Designing a nanobody against a bacterial cupin

The surface this nanobody covers on the cupin from Dehalogenimonas etheniformans is a stretch of beta strands bordered by loops and a short helical segment. It mixes methionines, branched hydrophobic side chains and aromatic rings with several charged groups.

The target sequence is: MTNEILHKSFKTPDQTMTPPNTKVEIVKLGDYTFTKYTFQPGWRWSKDIKPIMKTDFDQVPHVAYQISGRMVIKLAQGKEVEVGPDEPNIVPAGHDAWVIGNEPAVYLTVEMGTKG

The starting nanobody is: QVQLQESGGGLVQAGGSLRLSCAASERSIRPFVLGWFRQAPGREREFLAQINGLLGFTYYAESVKDRTTISRDNAKNTVYLEMNNLNADDTGIYFCAAKLGYFGTVSGGLDYWGQGTQVTVSS

Structure prediction before any mutation:
């Protein structure tokens, strides 16, 4: 932990990456990593990521806050949930997900860094 | 889950280079962020570098970034660490670790760790 107030805008991220139909912006503040995802309309994990990941489902669990836009999350066993703006969500491993509507879906994650 | 095995350690002359391998088994490295850490005697474990298994994005500790390269080969399911211009302070046990996720940092908690490989730098 630091004794300083740390802040930075996502308008000037430390790193920007562009996976298929996605923009990923990363801001590091001390030991924490803030990651903002922007998924374009028509984005779907099984369409955009599965061909390069080569698994049947997304195996990465998510703890996230939905800033804007709407998505459907579908578990491998079939249960579906729609998530929308101002909604935290926790998604277990083994899912597909896709943007619904004509607006991008934007969400945020925060992770503690190497201090462990 | 994923099993990690480091290799390539040993005795290295000061000014020389190390090249370590981390072979993964049981699962593909593609859904993981993989990293290298080291621990010198009496010190805390130190992050060195990480790589995104799917897309290959890298991230380095500032203290070593000018002499360190992390890479991966998804076909061989292996991550590599190269470090040049070694000195005595680089002596320690080098660990490979993995966290399930697209981005972020390998840390503690849900991470998977190898057994470690000793690197000793002689003068």
């Amino acid at each position: 932990m630091t004794n300083e107030i740390l802040h930075k805008s996502f308008k000037t991220p430390d790193q920007t990456m562009t996976p298929p139909n996605t923009k990923v912006e990363i801001v590091k503040l001390g030991d924490y990593t803030f990651t903002k995802y922007t998924f374009q309309p028509g984005w779907r994990w099984s369409k955009d990521i599965k061909p390069i990941m080569k698994t049947d489902f997304d195996q990465v669990p998510h703890v996230a806050y939905q800033i804007s836009g709407r998505m459907v999350i579908k578990l491998a066993q079939g249960k579906e949930v729609e998530v929308g703006p101002d909604e935290p969500n926790i998604v277990p491993a083994g899912h597909d997900a896709w943007v619904i509507g004509n607006e991008p879906a934007v969400y945020l994650t925060v992770e503690m860094g190497t201090k462990g | 889950q994923v099993q990690l095995q480091e290799s390539g350690g040993g005795l290295v002359q000061a000014g020389g280079s190390l090249r370590l391998s981390c072979a993964a088994s049981e699962r593909s490295i593609r859904p993981f962020v993989l990293g290298w850490f080291r621990q010198a005697p009496g010190r805390e474990r130190e992050f060195l570098a990480q790589i995104n298994g799917l897309l290959g994005f890298t991230y380095y500790a500032e203290s070593v970034k000018d002499r360190t390269t992390i890479s991966r080969d998804n076909a061989k399911n292996t991550v590599y660490l190269e470090m040049n211009n070694l000195n005595a302070d680089d002596t320690g046990i080098y660990f490979c670790a993995a966290k399930l996720g697209y981005f972020g940092t390998v840390s503690g908690g849900l991470d998977y760790w190898g057994q470690g490989t000793q690197v000793t730098v002689s003068s």

Residues are numbered sequentially along each chain, without an antibody numbering scheme. At the start, the binder's CDR1 lies against target Met53 and Lys54, CDR2 reaches from target Met17 to the helical Ile52 and Met53, and CDR3 spreads across the strands and neighbouring loops. Each design adds one mutation to the baseline, the best binder so far. All structures and binding effects here are computed, so however reasonable they look, none is a measurement.

The first design changes binder tyrosine 102 to histidine, in CDR3, and is predicted to bind far more weakly. The tyrosine hydrogen bonds to target Trp45 and Asp58 while resting against Met53 and Val60. With histidine, the model finds no reliable placement for the binder. The shorter ring may be unable to reach both polar partners.

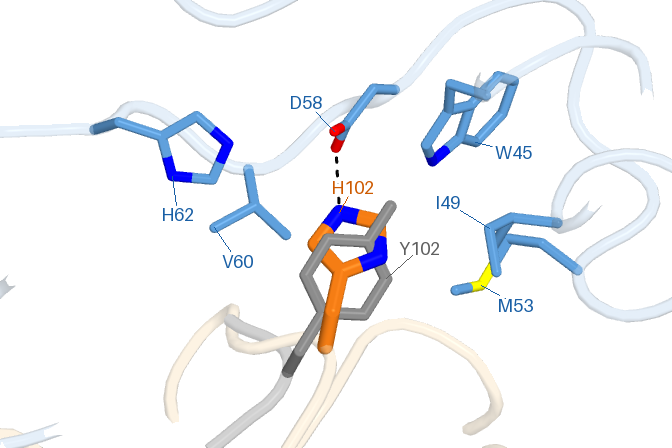
Tyrosine 102 to histidine, with the old side chain gray, the new one orange, and target residues including Trp45, Met53 and Asp58 blue. The close-ups each come from a single predicted structure, whose polar contacts are dashed; the text goes by what most predictions agree on, which may be fewer bonds.

In CDR2, mutating leucine 54 to asparagine greatly reduces predicted binding. The leucine sits against target Ile52 and Met53, and the variant has no trustworthy bound structure. A polar amide is probably a poor match for these greasy helix residues.

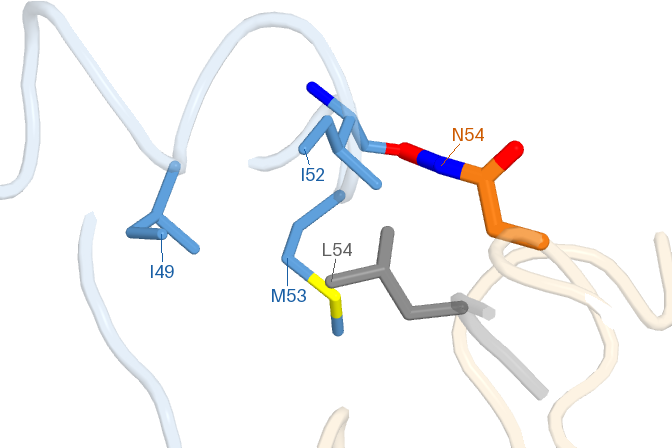
Leucine 54 to asparagine, beside target Ile49, Ile52 and Met53.

Changing tyrosine 102 to methionine ranks far worse than the baseline. Methionine is hydrophobic and flexible, but has neither the flat ring nor the hydroxyl that suit the site around target Trp45, Asp58 and Val60. The binder's position becomes uncertain, suggesting that hydrophobic bulk alone is insufficient.

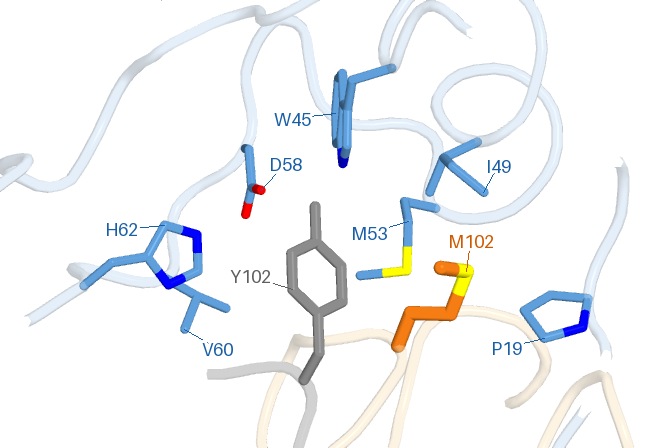
Tyrosine 102 to methionine, among target Trp45, Met53, Asp58 and Val60.

With leucine 100 to aspartate, in CDR3, the nanobody is much less likely to bind, by the model. Leucine lies against the target loop at Gln59 and Pro61, and no convincing complex emerges with aspartate. Partly burying a charge in place of that nonpolar contact is probably costly.

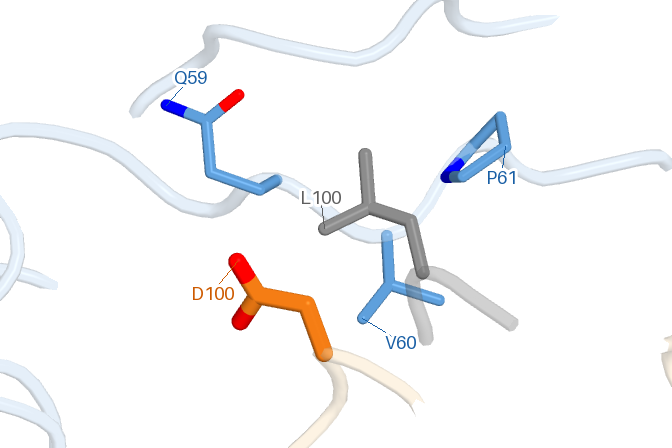
Leucine 100 to aspartate, next to target Gln59, Val60 and Pro61.

The mutation of tyrosine 102 to phenylalanine is predicted to be strongly deleterious. Only the hydroxyl is removed, yet the binder can no longer be placed with confidence. This points to the hydrogen bonds with target Trp45 and Asp58 as a major part of the tyrosine's contribution.

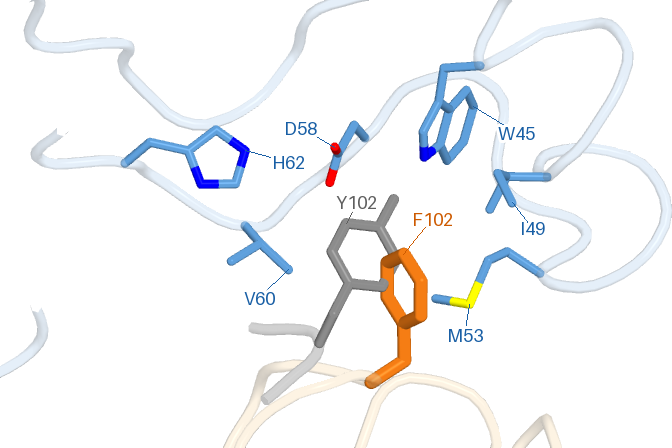
Tyrosine 102 to phenylalanine, with target Trp45, Asp58, Val60 and His62.

Further along CDR3, threonine 105 to asparagine improves predicted binding and becomes the new baseline. Threonine touches target Gly113, whereas asparagine hydrogen bonds to target Lys28. Its neighbours gain hydrogen bonds too: binder Lys99 to the backbone of target Met112, and the backbones of binder Tyr102 and Phe103 to target Glu111 and Lys28, respectively. This network appears to outweigh two losses, the salt bridge from binder Lys99 to target Glu111 and the contact of binder Leu55 with target Pro19.

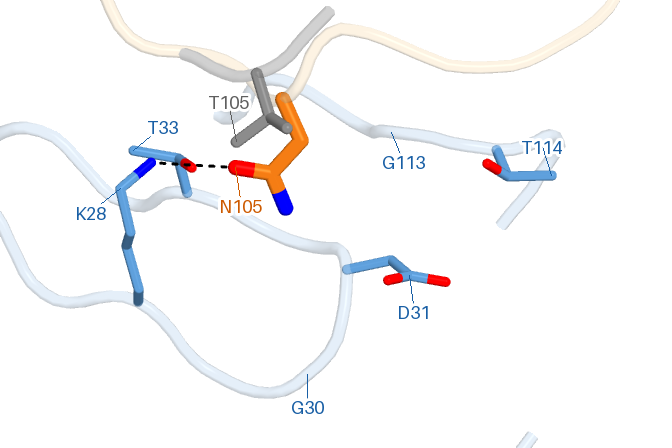
Threonine 105 to asparagine, near target Lys28, Thr33 and Gly113.

On this baseline, glycine 104 to asparagine ranks far worse. The glycine's backbone hydrogen bonds to target Glu111, and the variant yields no dependable complex. There may be little room for a side chain where CDR3 runs so close to the target's strands.

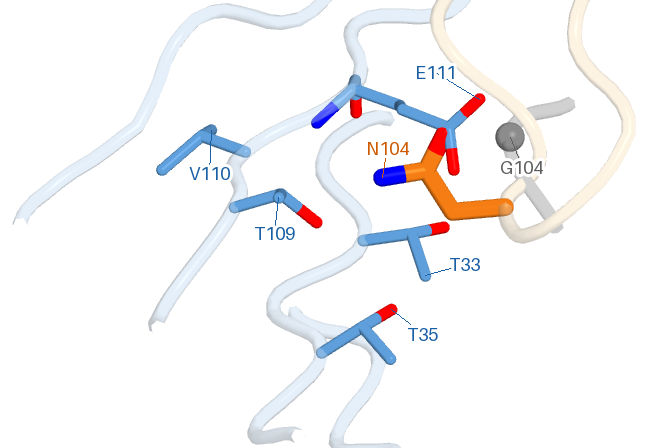
Glycine 104 to asparagine, with the variant laid onto the earlier design's pose near target Thr33, Thr35 and Glu111.

Predicted binding is sharply reduced by phenylalanine 57 to serine, in CDR2. The ring covers target Gln15 and Met17, and with serine the model cannot settle on a binding arrangement. A small polar group presumably offers too little nonpolar surface to the methionine.

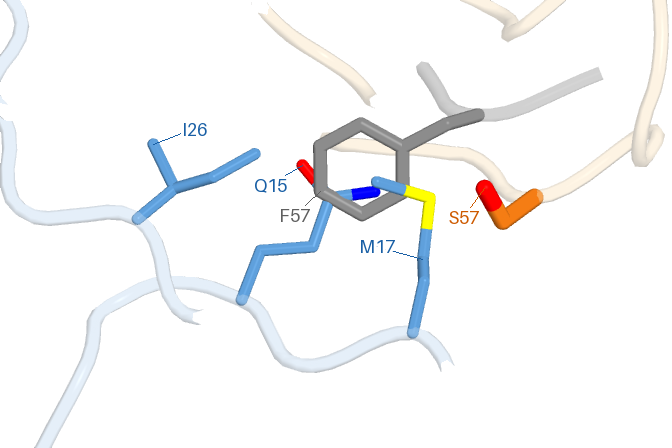
Phenylalanine 57 to serine, facing target Gln15, Met17 and Ile26.

A design with leucine 54 to phenylalanine is predicted to bind more tightly. The ring keeps the contacts with target Ile52 and Met53 and extends to Pro19 and Ile49, apparently filling this hydrophobic patch more completely. Binder Leu55 regains target Pro19, while binder Pro31 loses target Met53. Phe54 joins Asn105 in the baseline.

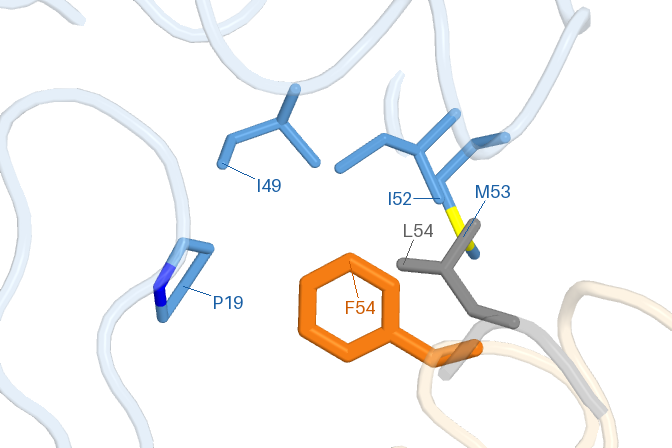
Leucine 54 to phenylalanine, among target Pro19, Ile49, Ile52 and Met53.

Mutating glycine 104 to alanine makes binding much less likely, by the model. The backbone hydrogen bond to target Glu111 gives way to a glancing contact with Lys28, and binder Asn105 loses its bond to that lysine. Binder Pro31 recovers target Met53, but even an added methyl group seems enough to disturb the polar contacts of CDR3.

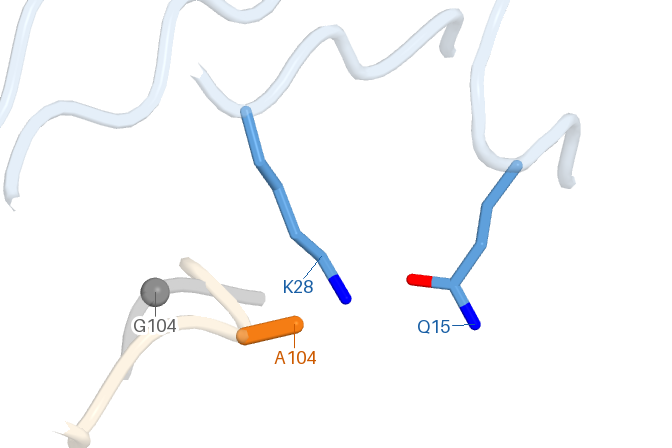
Glycine 104 to alanine, with the old binder laid onto the new pose near target Gln15 and Lys28.

Glycine 104 to asparagine, now with Phe54 in the binder, again ranks far worse. The asparagine only grazes target Thr33 and Glu111, without the glycine's backbone bond. Binder Asn105 trades its bond to target Lys28 for a backbone bond to Thr33, and binder Pro31 returns to target Met53. These gains evidently do not compensate.

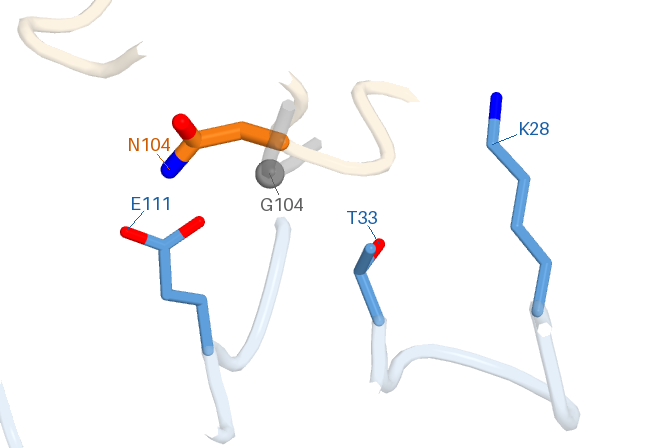
Glycine 104 to asparagine, beside target Lys28, Thr33 and Glu111.

In CDR1, arginine 27 to asparagine reduces predicted binding. The long arginine hydrogen bonds to target Gln59 in the baseline, while asparagine makes no consistent contact with the target. It is probably too short to span the gap.

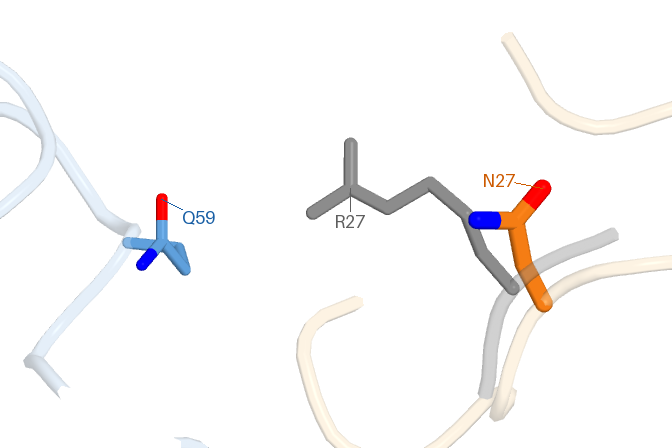
Arginine 27 to asparagine, shown with target Gln59.

Changing glycine 101 to histidine is predicted to be highly deleterious. This CDR3 glycine only brushes target Val60 and Glu111, yet the variant has no reliable bound position. Such light contacts do not explain the loss, though the ring may crowd the interface or reshape the loop.

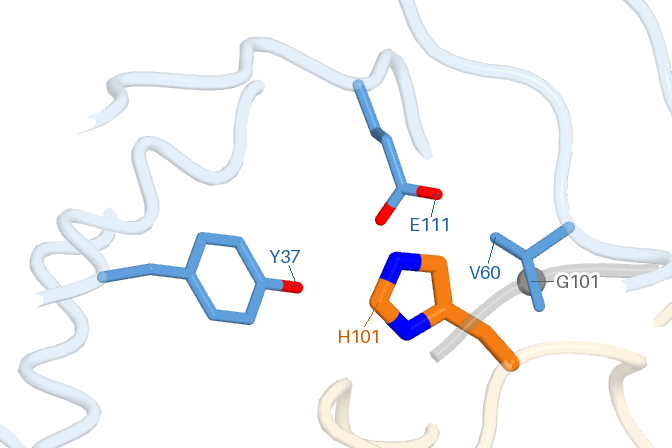
Glycine 101 to histidine, near target Tyr37, Val60 and Glu111.

Predicted binding is essentially unchanged by leucine 55 to alanine, in CDR2. Alanine keeps the leucine's contact with target Met17 but gives up Pro19. New contacts from binder Phe54 to target Met17 and from binder Pro31 to target Met53 may make up the difference. The baseline keeps its leucine.

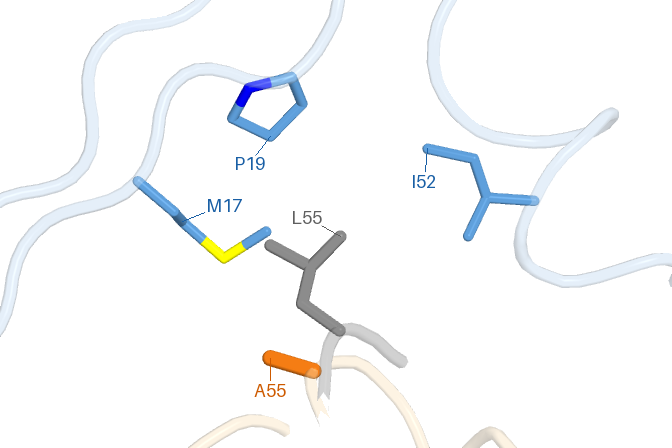
Leucine 55 to alanine, alongside target Met17, Pro19 and Ile52.

The design carrying phenylalanine 57 to valine ranks better and becomes the baseline. Phenylalanine here touches target Gln15, Met17, Ile26 and Lys28, while valine touches only Met17, so the contacts alone do not explain the gain. Together with the serine result, it suggests that this position needs nonpolar character and that a compact side chain fits more comfortably than a ring.

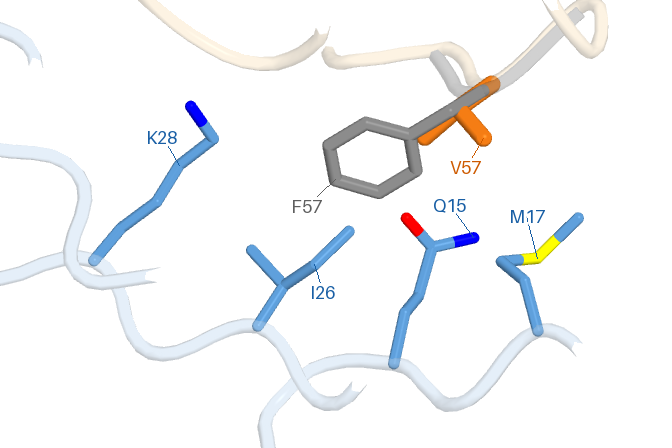
Phenylalanine 57 to valine, with target Gln15, Met17, Ile26 and Lys28.

With glycine 104 to glutamate, the nanobody is predicted to bind more weakly. In place of the backbone hydrogen bond, an acidic side chain presses against target Glu111, where the like charges should repel. Binder Lys99 and Tyr102 also lose their hydrogen bonds to target Met112 and Glu111, and binder Leu100 comes away from target Pro61.

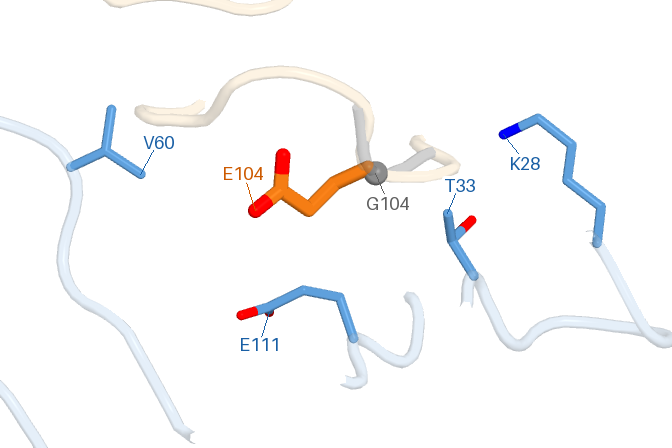
Glycine 104 to glutamate, among target Lys28, Thr33, Val60 and Glu111.

Mutating phenylalanine 54 to tyrosine greatly reduces predicted binding. The phenylalanine nestles among target Pro19, Ile49, Ile52 and Met53, and adding a hydroxyl leaves the complex uncertain. None of those side chains is a good hydrogen bond partner, so the polar group would probably shed water with little in return.

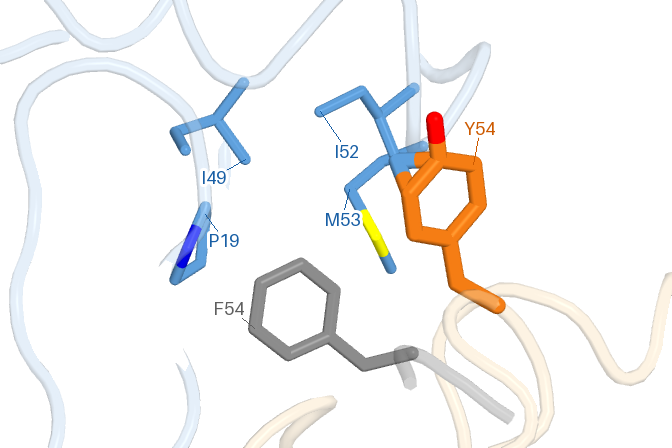
Phenylalanine 54 to tyrosine, beside target Pro19, Ile49, Ile52 and Met53.

At the same position, phenylalanine 54 to isoleucine ranks far worse. Isoleucine retains target Ile49 and Met53 but loses Pro19 and Ile52. Being hydrophobic appears to be only part of the requirement, with the broad ring needed to span the whole patch.

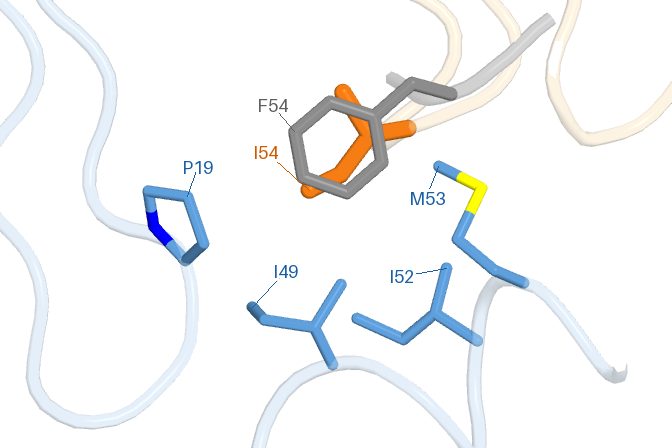
Phenylalanine 54 to isoleucine, facing target Pro19, Ile49, Ile52 and Met53.

In CDR3, phenylalanine 103 to isoleucine is predicted to be strongly deleterious. The ring lies across target Val24, Ile26, Thr35 and Tyr37, and the backbone hydrogen bonds to Lys28 and Glu111. Isoleucine contacts only target Met17 and Ile26. Binder Lys99, Leu100 and Tyr102 also lose their links to target Met112, Pro61 and Glu111, respectively, suggesting that the ring helps seat the entire loop.

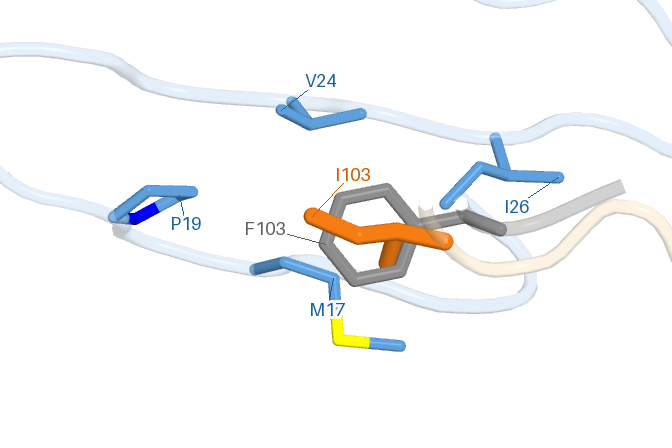
Phenylalanine 103 to isoleucine, with the old binder laid onto the new pose near target Met17, Val24 and Ile26.

The best design overall combines leucine 54 to phenylalanine, phenylalanine 57 to valine and threonine 105 to asparagine. It ranks far better than the starting nanobody, and its interface is predicted with confidence.

Its sequence is: QVQLQESGGGLVQAGGSLRLSCAASERSIRPFVLGWFRQAPGREREFLAQINGFLGVTYYAESVKDRTTISRDNAKNTVYLEMNNLNADDTGIYFCAAKLGYFGNVSGGLDYWGQGTQVTVSS

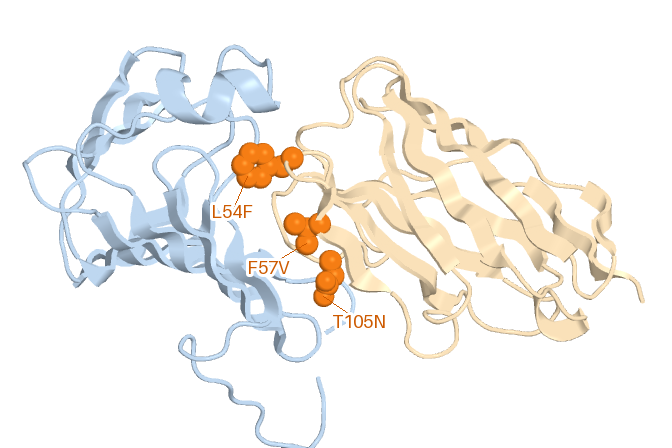
The whole final complex, with the target pale blue, the binder pale orange and the side chains that differ from the start as orange spheres.

Against this cupin, the predictions favor a CDR3 anchored by two aromatic residues. Binder Tyr102 supplies a ring and a hydroxyl for the site at target Trp45 and Asp58, while binder Phe103 covers the strands around target Val24 and Tyr37. Around them, the preferred binder residues are a nonpolar leucine at 100, glycines at 101 and 104, and asparagine at 105, an arrangement that lets the loop hydrogen bond to target Lys28 and Glu111.

In CDR2, the predictions favor a broad, nonpolar ring at 54 against the target's helix and a compact hydrophobic side chain at 57 against target Met17. Binder position 55 tolerates alanine, and in CDR1 arginine is preferred to asparagine at 27. The changes to avoid, by the model, are polar groups at 54 or 57, isoleucine in place of the ring at 54 or 103, a negative charge at 100, the loss of tyrosine at 102, and added side chains at 101 or 104.